The target was the Maltogenic Amylase C-terminal domain-containing protein from Gemmatimonadota bacterium.

Target sequence: MAYLRQAGEQTVLVLANLGDRRLSRVRLSSEESVLPAGRYAARSLLGGRSPAALRVDAGGRISGWVPLPALEPFETHIIELPTTR

Starting binder sequence: QRLRRRVLATNRPLIAELPDGRVISPAENAAGYANGPPPPVRPYVLPEPTWVDDLSDPRAILEDEIEIIEENEFGERALRAARRLLRELDRQ

All structures and binding outcomes described here were predicted by computation, and none was measured experimentally.

## Mutant 1: L8S+I15V

In the binder's strand, L8 grazed target Q6 and A7, while I15 paired backbones with target S29 and lay against S29 and E31. The mutant ranked level with the starting design, which remained the running best. Both smaller residues kept these contacts, suggesting that neither position needed its full bulk.

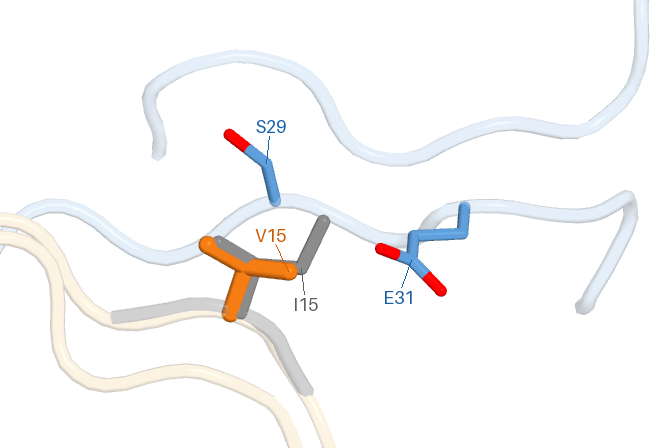
I15V beside target S29 and E31, with the old side chain gray, the new one orange and target residues blue. Only one of the repeated predictions is pictured each time, with dashes for its possible hydrogen bonds; some don't hold up in repeat predictions, and the text doesn't count them.

## Mutant 2: L8M+L62F

Binder L8 skirted target Q6 and A7, and L62, in the second helix, rested against target L46. The ranking hardly moved, and neither swap was kept. F62 additionally reached target T76 while M8 stayed peripheral, but binder I55's predecessor, L55, and I61 each lost an interaction with target R5, possibly offsetting any gain.

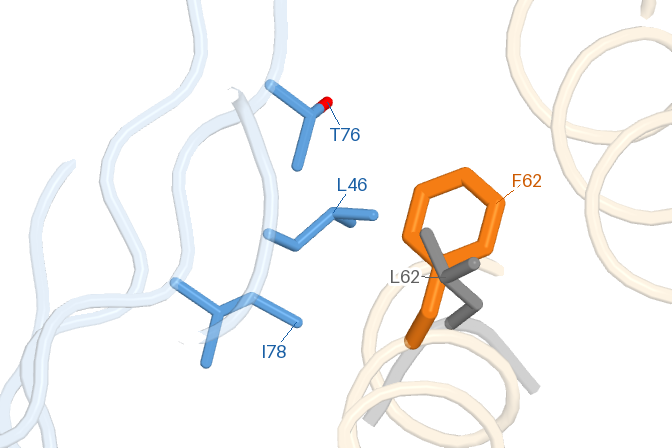
L62F with target L46, T76 and I78.

## Mutant 3: N29L+F74H

Binder N29, in the first helix, hydrogen-bonded to the backbone of target A2, and loop residue F74 touched target L18. This pair ranked about equal to the running best and was dropped. L29 had no lasting contact, whereas H74 still met L18. A new hydrogen bond from binder N11 to target R5 may have compensated.

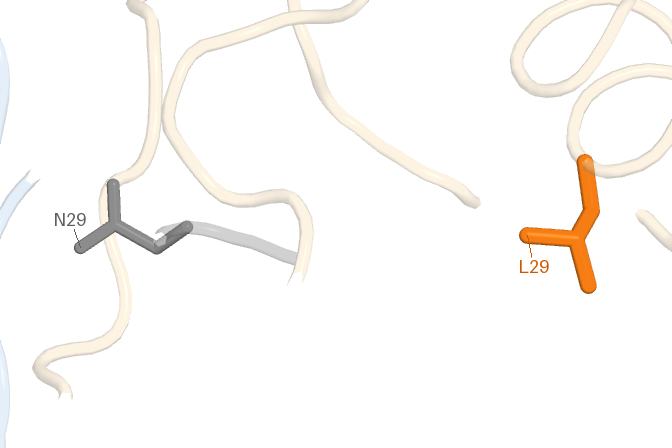
N29L, with the old binder overlaid on the new pose and no target residue near enough to draw.

## Mutant 4: A16L+E17T

On the binder strand, A16 only brushed target V26, R27 and L28, while E17 formed both a backbone hydrogen bond and a salt bridge with R27. No appreciable change in ranking followed, so the starting design stood. L16 settled against target A2, V26 and L28, and T17 kept the backbone bond without the salt bridge. Gain and loss may have cancelled.

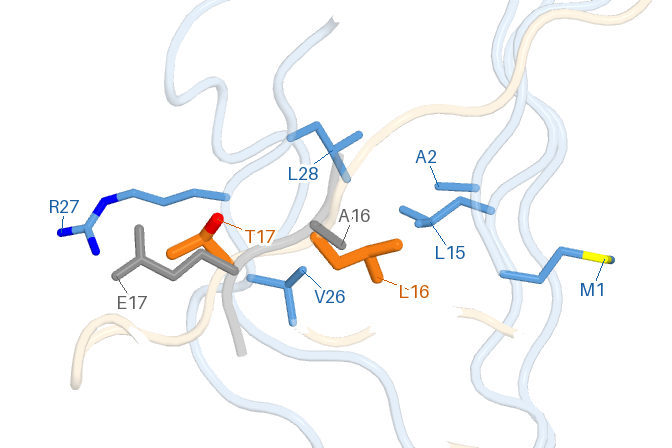
A16L+E17T among target A2, V26, R27 and L28.

## Mutant 5: A16M+L55I

Binder A16 lay loosely near target V26 through L28. Loop residue L55 made a backbone hydrogen bond to target R5 and touched R5, Q6, A7, Q10 and V12. Together the swaps were predicted to stabilize the complex, and this mutant became the running best. M16 reached target M1, A2, V26 and L28, while I55 kept most of leucine's contacts. Flexible methionine plausibly filled a hydrophobic gap, although neither swap was tried alone.

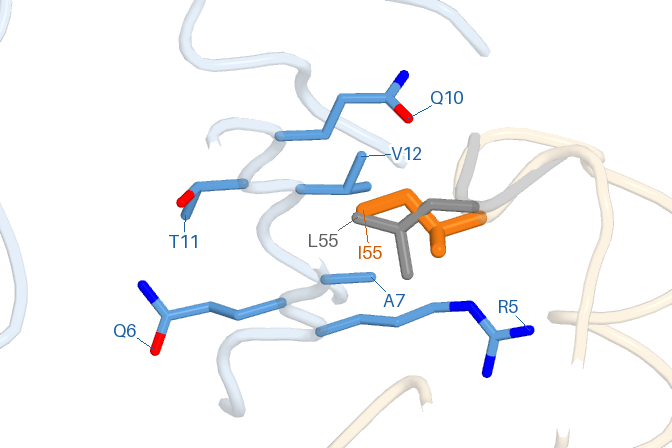
L55I with target R5, Q6, A7, Q10 and V12.

## Mutant 6: A34T+I69Y

Binder A34, in a loop, had no persistent target partner, and I69, in the second helix, contacted target L18. The mutant ranked worse and was discarded. Both new residues reached target M1, but binder E65 lost its hydrogen bond to target T76, and I55 its backbone bond to target R5. Added bulk near M1 may have displaced established interactions.

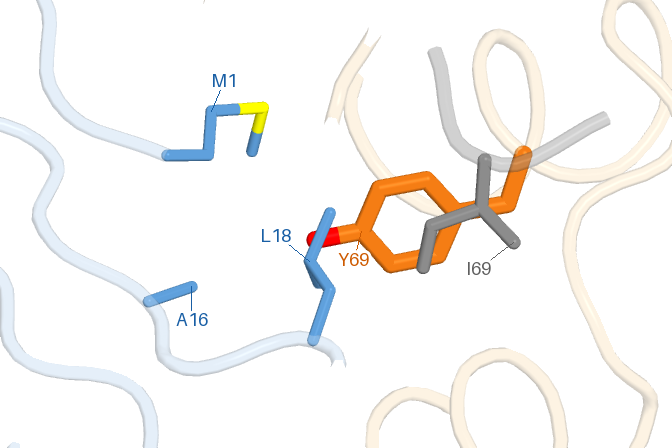
I69Y with target M1, A16 and L18.

## Mutant 7: E17T

In the running best, binder E17 lay against target R27 and paired with its backbone, but no longer formed a salt bridge. On its own, this swap ranked better and was carried forward. T17 retained the backbone bond and gained nothing, so contacts did not explain the improvement. Threonine's preference for strands may have helped, with no salt bridge left to sacrifice as in mutant 4.

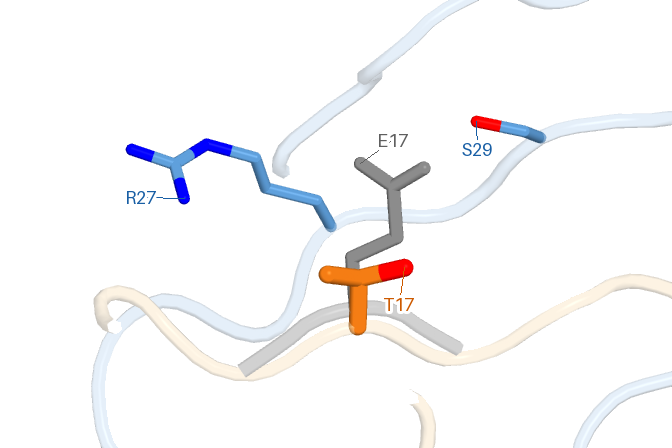
E17T beside target R27 and S29.

## Mutant 8: G32L+L85F

Binder loop residue G32 grazed target R21, and L85, in the third helix, touched target T76. The pair was predicted to destabilize the complex and was rejected. F85 added target E75, while L32 found no stable partner. Binder P26 and N29 parted from target M1 and N17, respectively, perhaps because replacing glycine altered the neighbouring loop.

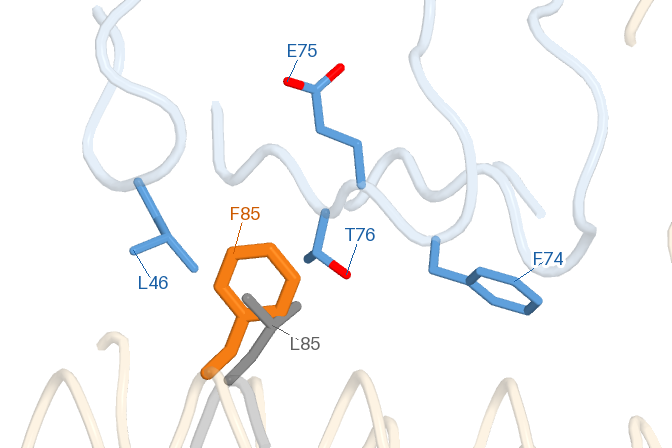
L85F with target L46, F74, E75 and T76.

## Mutant 9: V45R

Binder V45 sat in a loop without sustained target contact. The ranking was essentially unchanged, and valine was retained. R45 also stayed clear of the target, consistent with a position outside the interface.

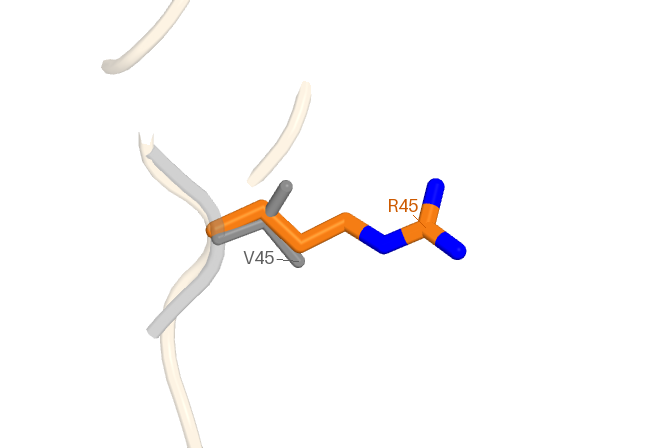
V45R, with no target residue close enough to draw.

## Mutant 10: R12E+Y44W

Binder R12 paired backbones with target L4 and hydrogen-bonded to target Q6 and the S33 backbone. Loop residue Y44 touched target M1 and bonded to the A2 backbone. The mutant ranked alongside the running best without replacing it. E12 kept only the backbone pairing and met target E32, while W44 traded its hydrogen bond for contact with target Y3. The lost bonds appeared replaceable.

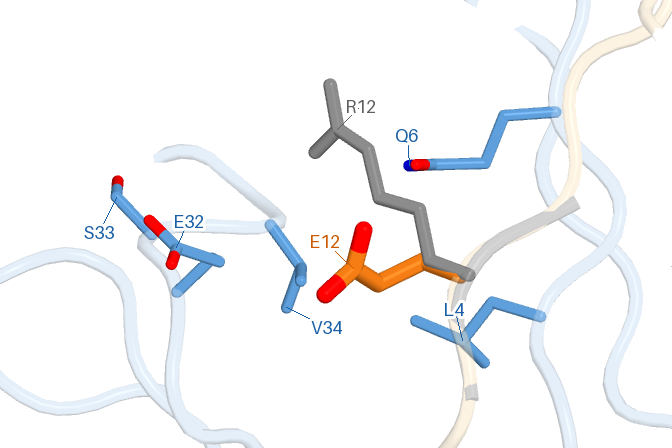
R12E with target L4, Q6, E32, S33 and V34.

## Mutant 11: L46F

Binder L46, in a loop, leaned on target Y3. Phenylalanine ranked worse, so leucine stayed. F46 still touched Y3, but binder P26 lost target M1, and N29 lost its hydrogen bond to target N17. The larger ring may have shifted the binder without finding a new partner.

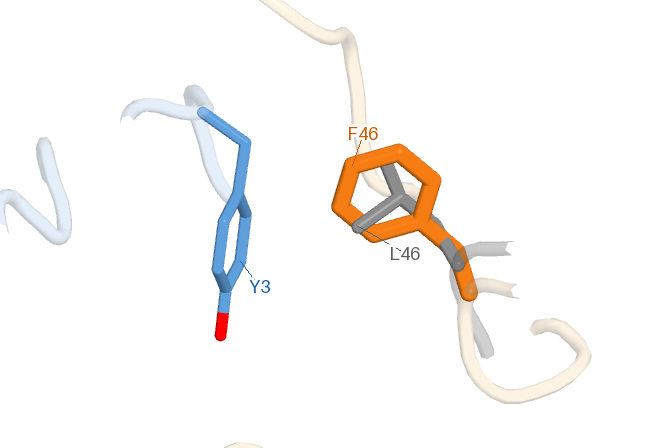
L46F beside target Y3.

## Mutant 12: P39A

Binder loop residue P39 made no regular contact with the target. The swap was neutral in the ranking and was not adopted. A39 was equally detached, suggesting that proline's rigidity mattered little here.

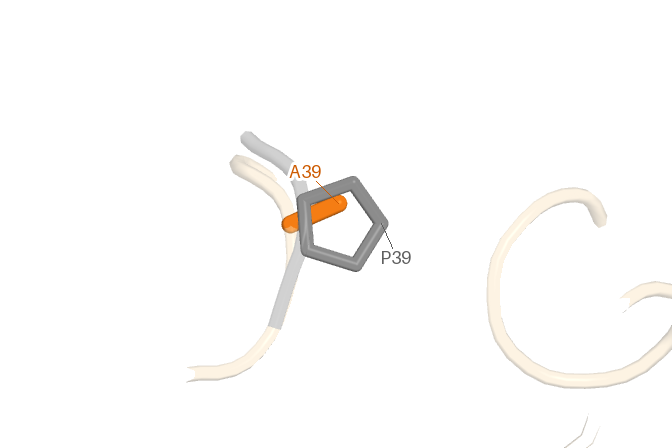
P39A, with no target residue within drawing range.

## Mutant 13: R12I+A30I

Binder R12 hydrogen-bonded to target L4, Q6 and S33, while A30, in the first helix, brushed target L18 and G19. The combination ranked worse and was set aside. I12 kept the L4 pairing and lay against target Q6 and V34, but I30 had no lasting contact. Nearby binder P26 and N29 lost target M1 and N17, hinting that bulk at position 30 unsettled this helix, though R12I could also have contributed.

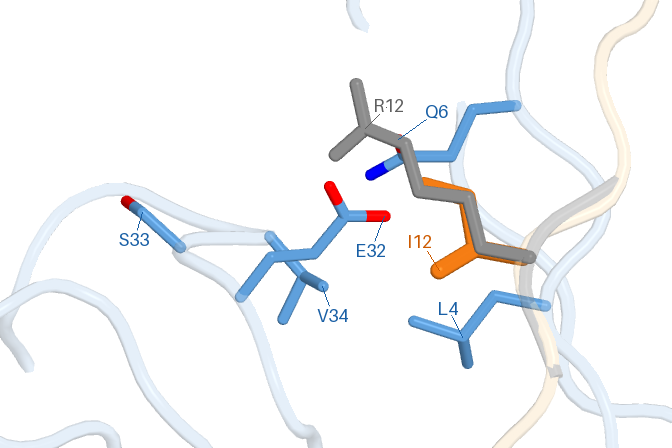
R12I with target L4, Q6, E32, S33 and V34.

## Mutant 14: A9L+P19Q

Binder strand residue A9 skimmed target Q6 and A7, and loop residue P19 rested on target R25. Predicted to stabilize the complex, this mutant took over as the running best. L9 lay against target R5, which binder I55 no longer packed against, while Q19 only grazed target S24, R25 and R27. Leucine may have covered arginine's aliphatic stem, but its effect could not be separated from that of removing proline.

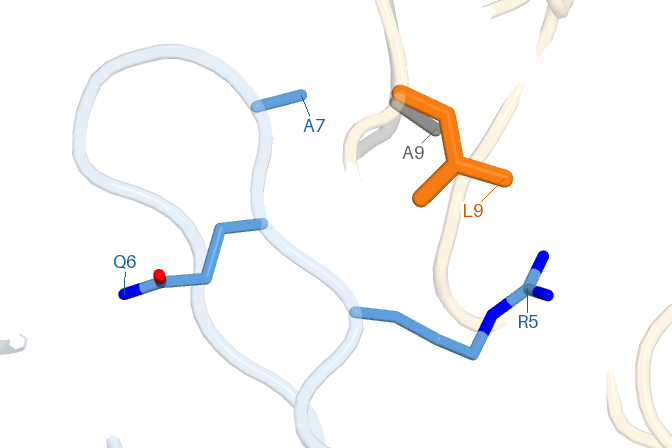
A9L with target R5, Q6 and A7.

## Mutant 15: A34Y+I68K

Binder A34 lay at the fringe of target R21, and I68, in the second helix, contacted target M1 and Y3. The mutant ranked worse, leaving the running best in place. Y34 engaged R21, but K68 lost both partners, and binder L85 left target T76. A charged side chain probably suited the nonpolar M1/Y3 surface poorly, although A34Y may have shared responsibility.

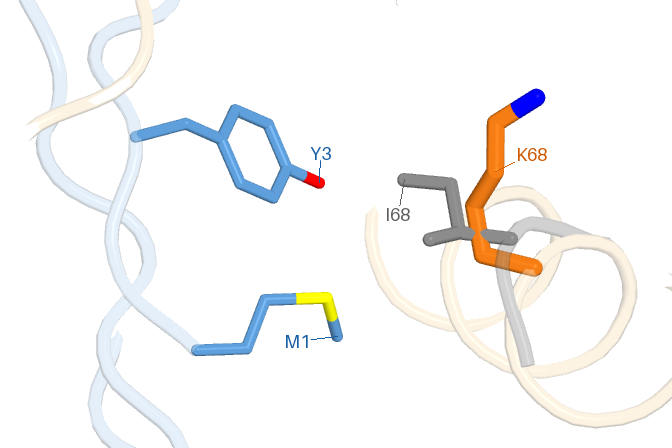
I68K with target M1 and Y3.

## Mutant 16: D64R+A81D

Binder D64, in the second helix, formed a salt bridge with target R5, and A81, in the third, touched target F74. The prediction was a destabilized complex, and both swaps were dropped. R64 lost the bridge, D81 remained against F74, and binder L85 lost target T76. Like charges near R5 and a carboxylate against an aromatic ring were both plausible penalties.

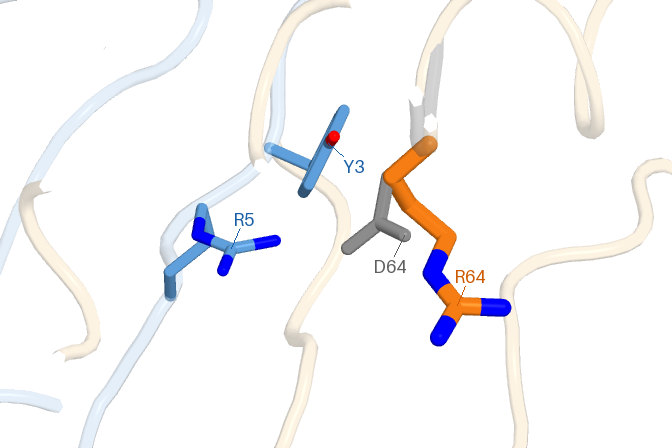
D64R with target Y3 and R5.

## Mutant 17: R12Q+R77K

Binder R12 bonded to target L4, Q6 and S33, while R77, in the third helix, touched target F74 and formed a salt bridge with target D20. The ranking stayed about the same, and the running best was retained. Q12 kept the L4 pairing and met target E32 and V34. K77 preserved the bridge and the F74 contact, suggesting that either basic residue could serve.

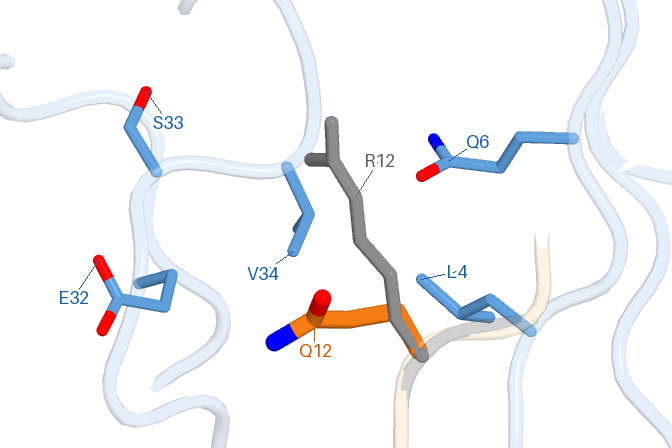
R12Q with target L4, Q6, E32, S33 and V34.

## Mutant 18: L62W+A78W

Binder L62 touched target L46, and A78, in the third helix, touched target L18. This mutant ranked far worse and was rejected. W62 additionally reached target T76 and I78, and W78 reached target A16 and F74. However, binder I61 lost target V14, E65 lost target M1, and I55 lost its backbone bond to target R5. Although phenylalanine had been tolerated at position 62, the paired tryptophans probably overfilled the space between helices and target.

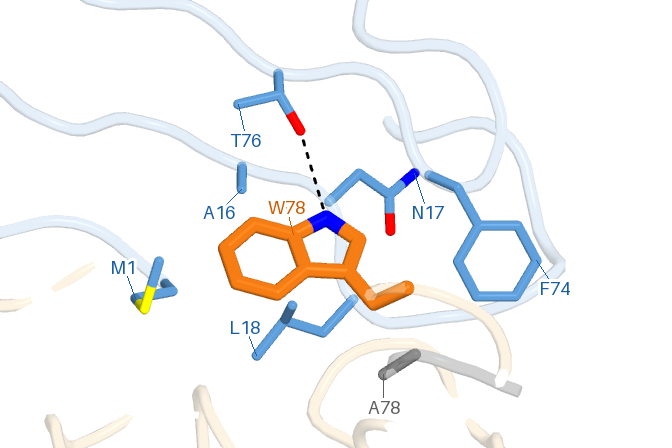
A78W with target A16, L18, F74 and T76.

## The best design and what the predictions favor

Mutant 14 was the overall best. It carried A9L+A16M+E17T+P19Q+L55I and ranked far better than the starting design, with a confidently predicted interface.

Final binder sequence: QRLRRRVLLTNRPLIMTLQDGRVISPAENAAGYANGPPPPVRPYVLPEPTWVDDISDPRAILEDEIEIIEENEFGERALRAARRLLRELDRQ

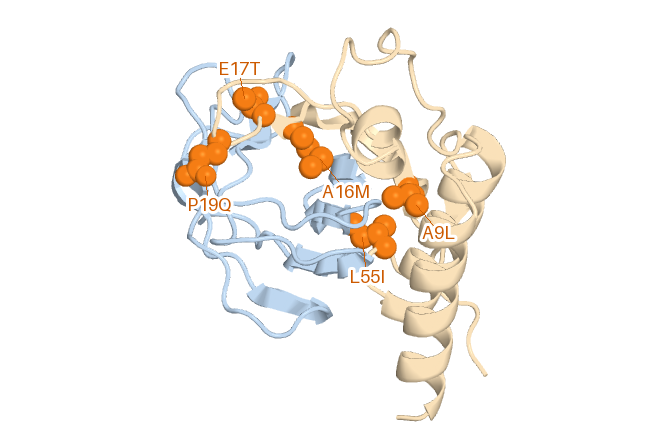
The whole final complex, with the target pale blue, the binder pale orange and the changed side chains as orange spheres.

The predictions favored a binder strand pairing with two target segments: binder T10, R12 and L14 with target Q6, L4 and A2, and binder I15 and T17 with target S29 and R27. Along it, they favored hydrophobic side chains at positions 9, 14 and 16, and threonine at 17. Position 12 accepted glutamate or glutamine with its backbone pairing intact.

Elsewhere, the best model placed aliphatic binder residues on nonpolar target surfaces: L46 on Y3, I55 on A7 and V12, I61 on V14 and I78, I68 on M1 and Y3, and I69 on L18. Its polar anchors included acidic binder D64 opposite target R5, binder E65 bonded to target T76, and a basic residue at binder 77 opposite target D20.

The predictions disfavored phenylalanine at binder position 46. On evidence from paired swaps only, they also argued against extra bulk at 30, 32, 34, 69, 78 or 85, tryptophan at 62, positive charge at 64 or 68, and negative charge at 81. Larger side chains were favored only where they reached available surface while leaving the surrounding interface largely intact.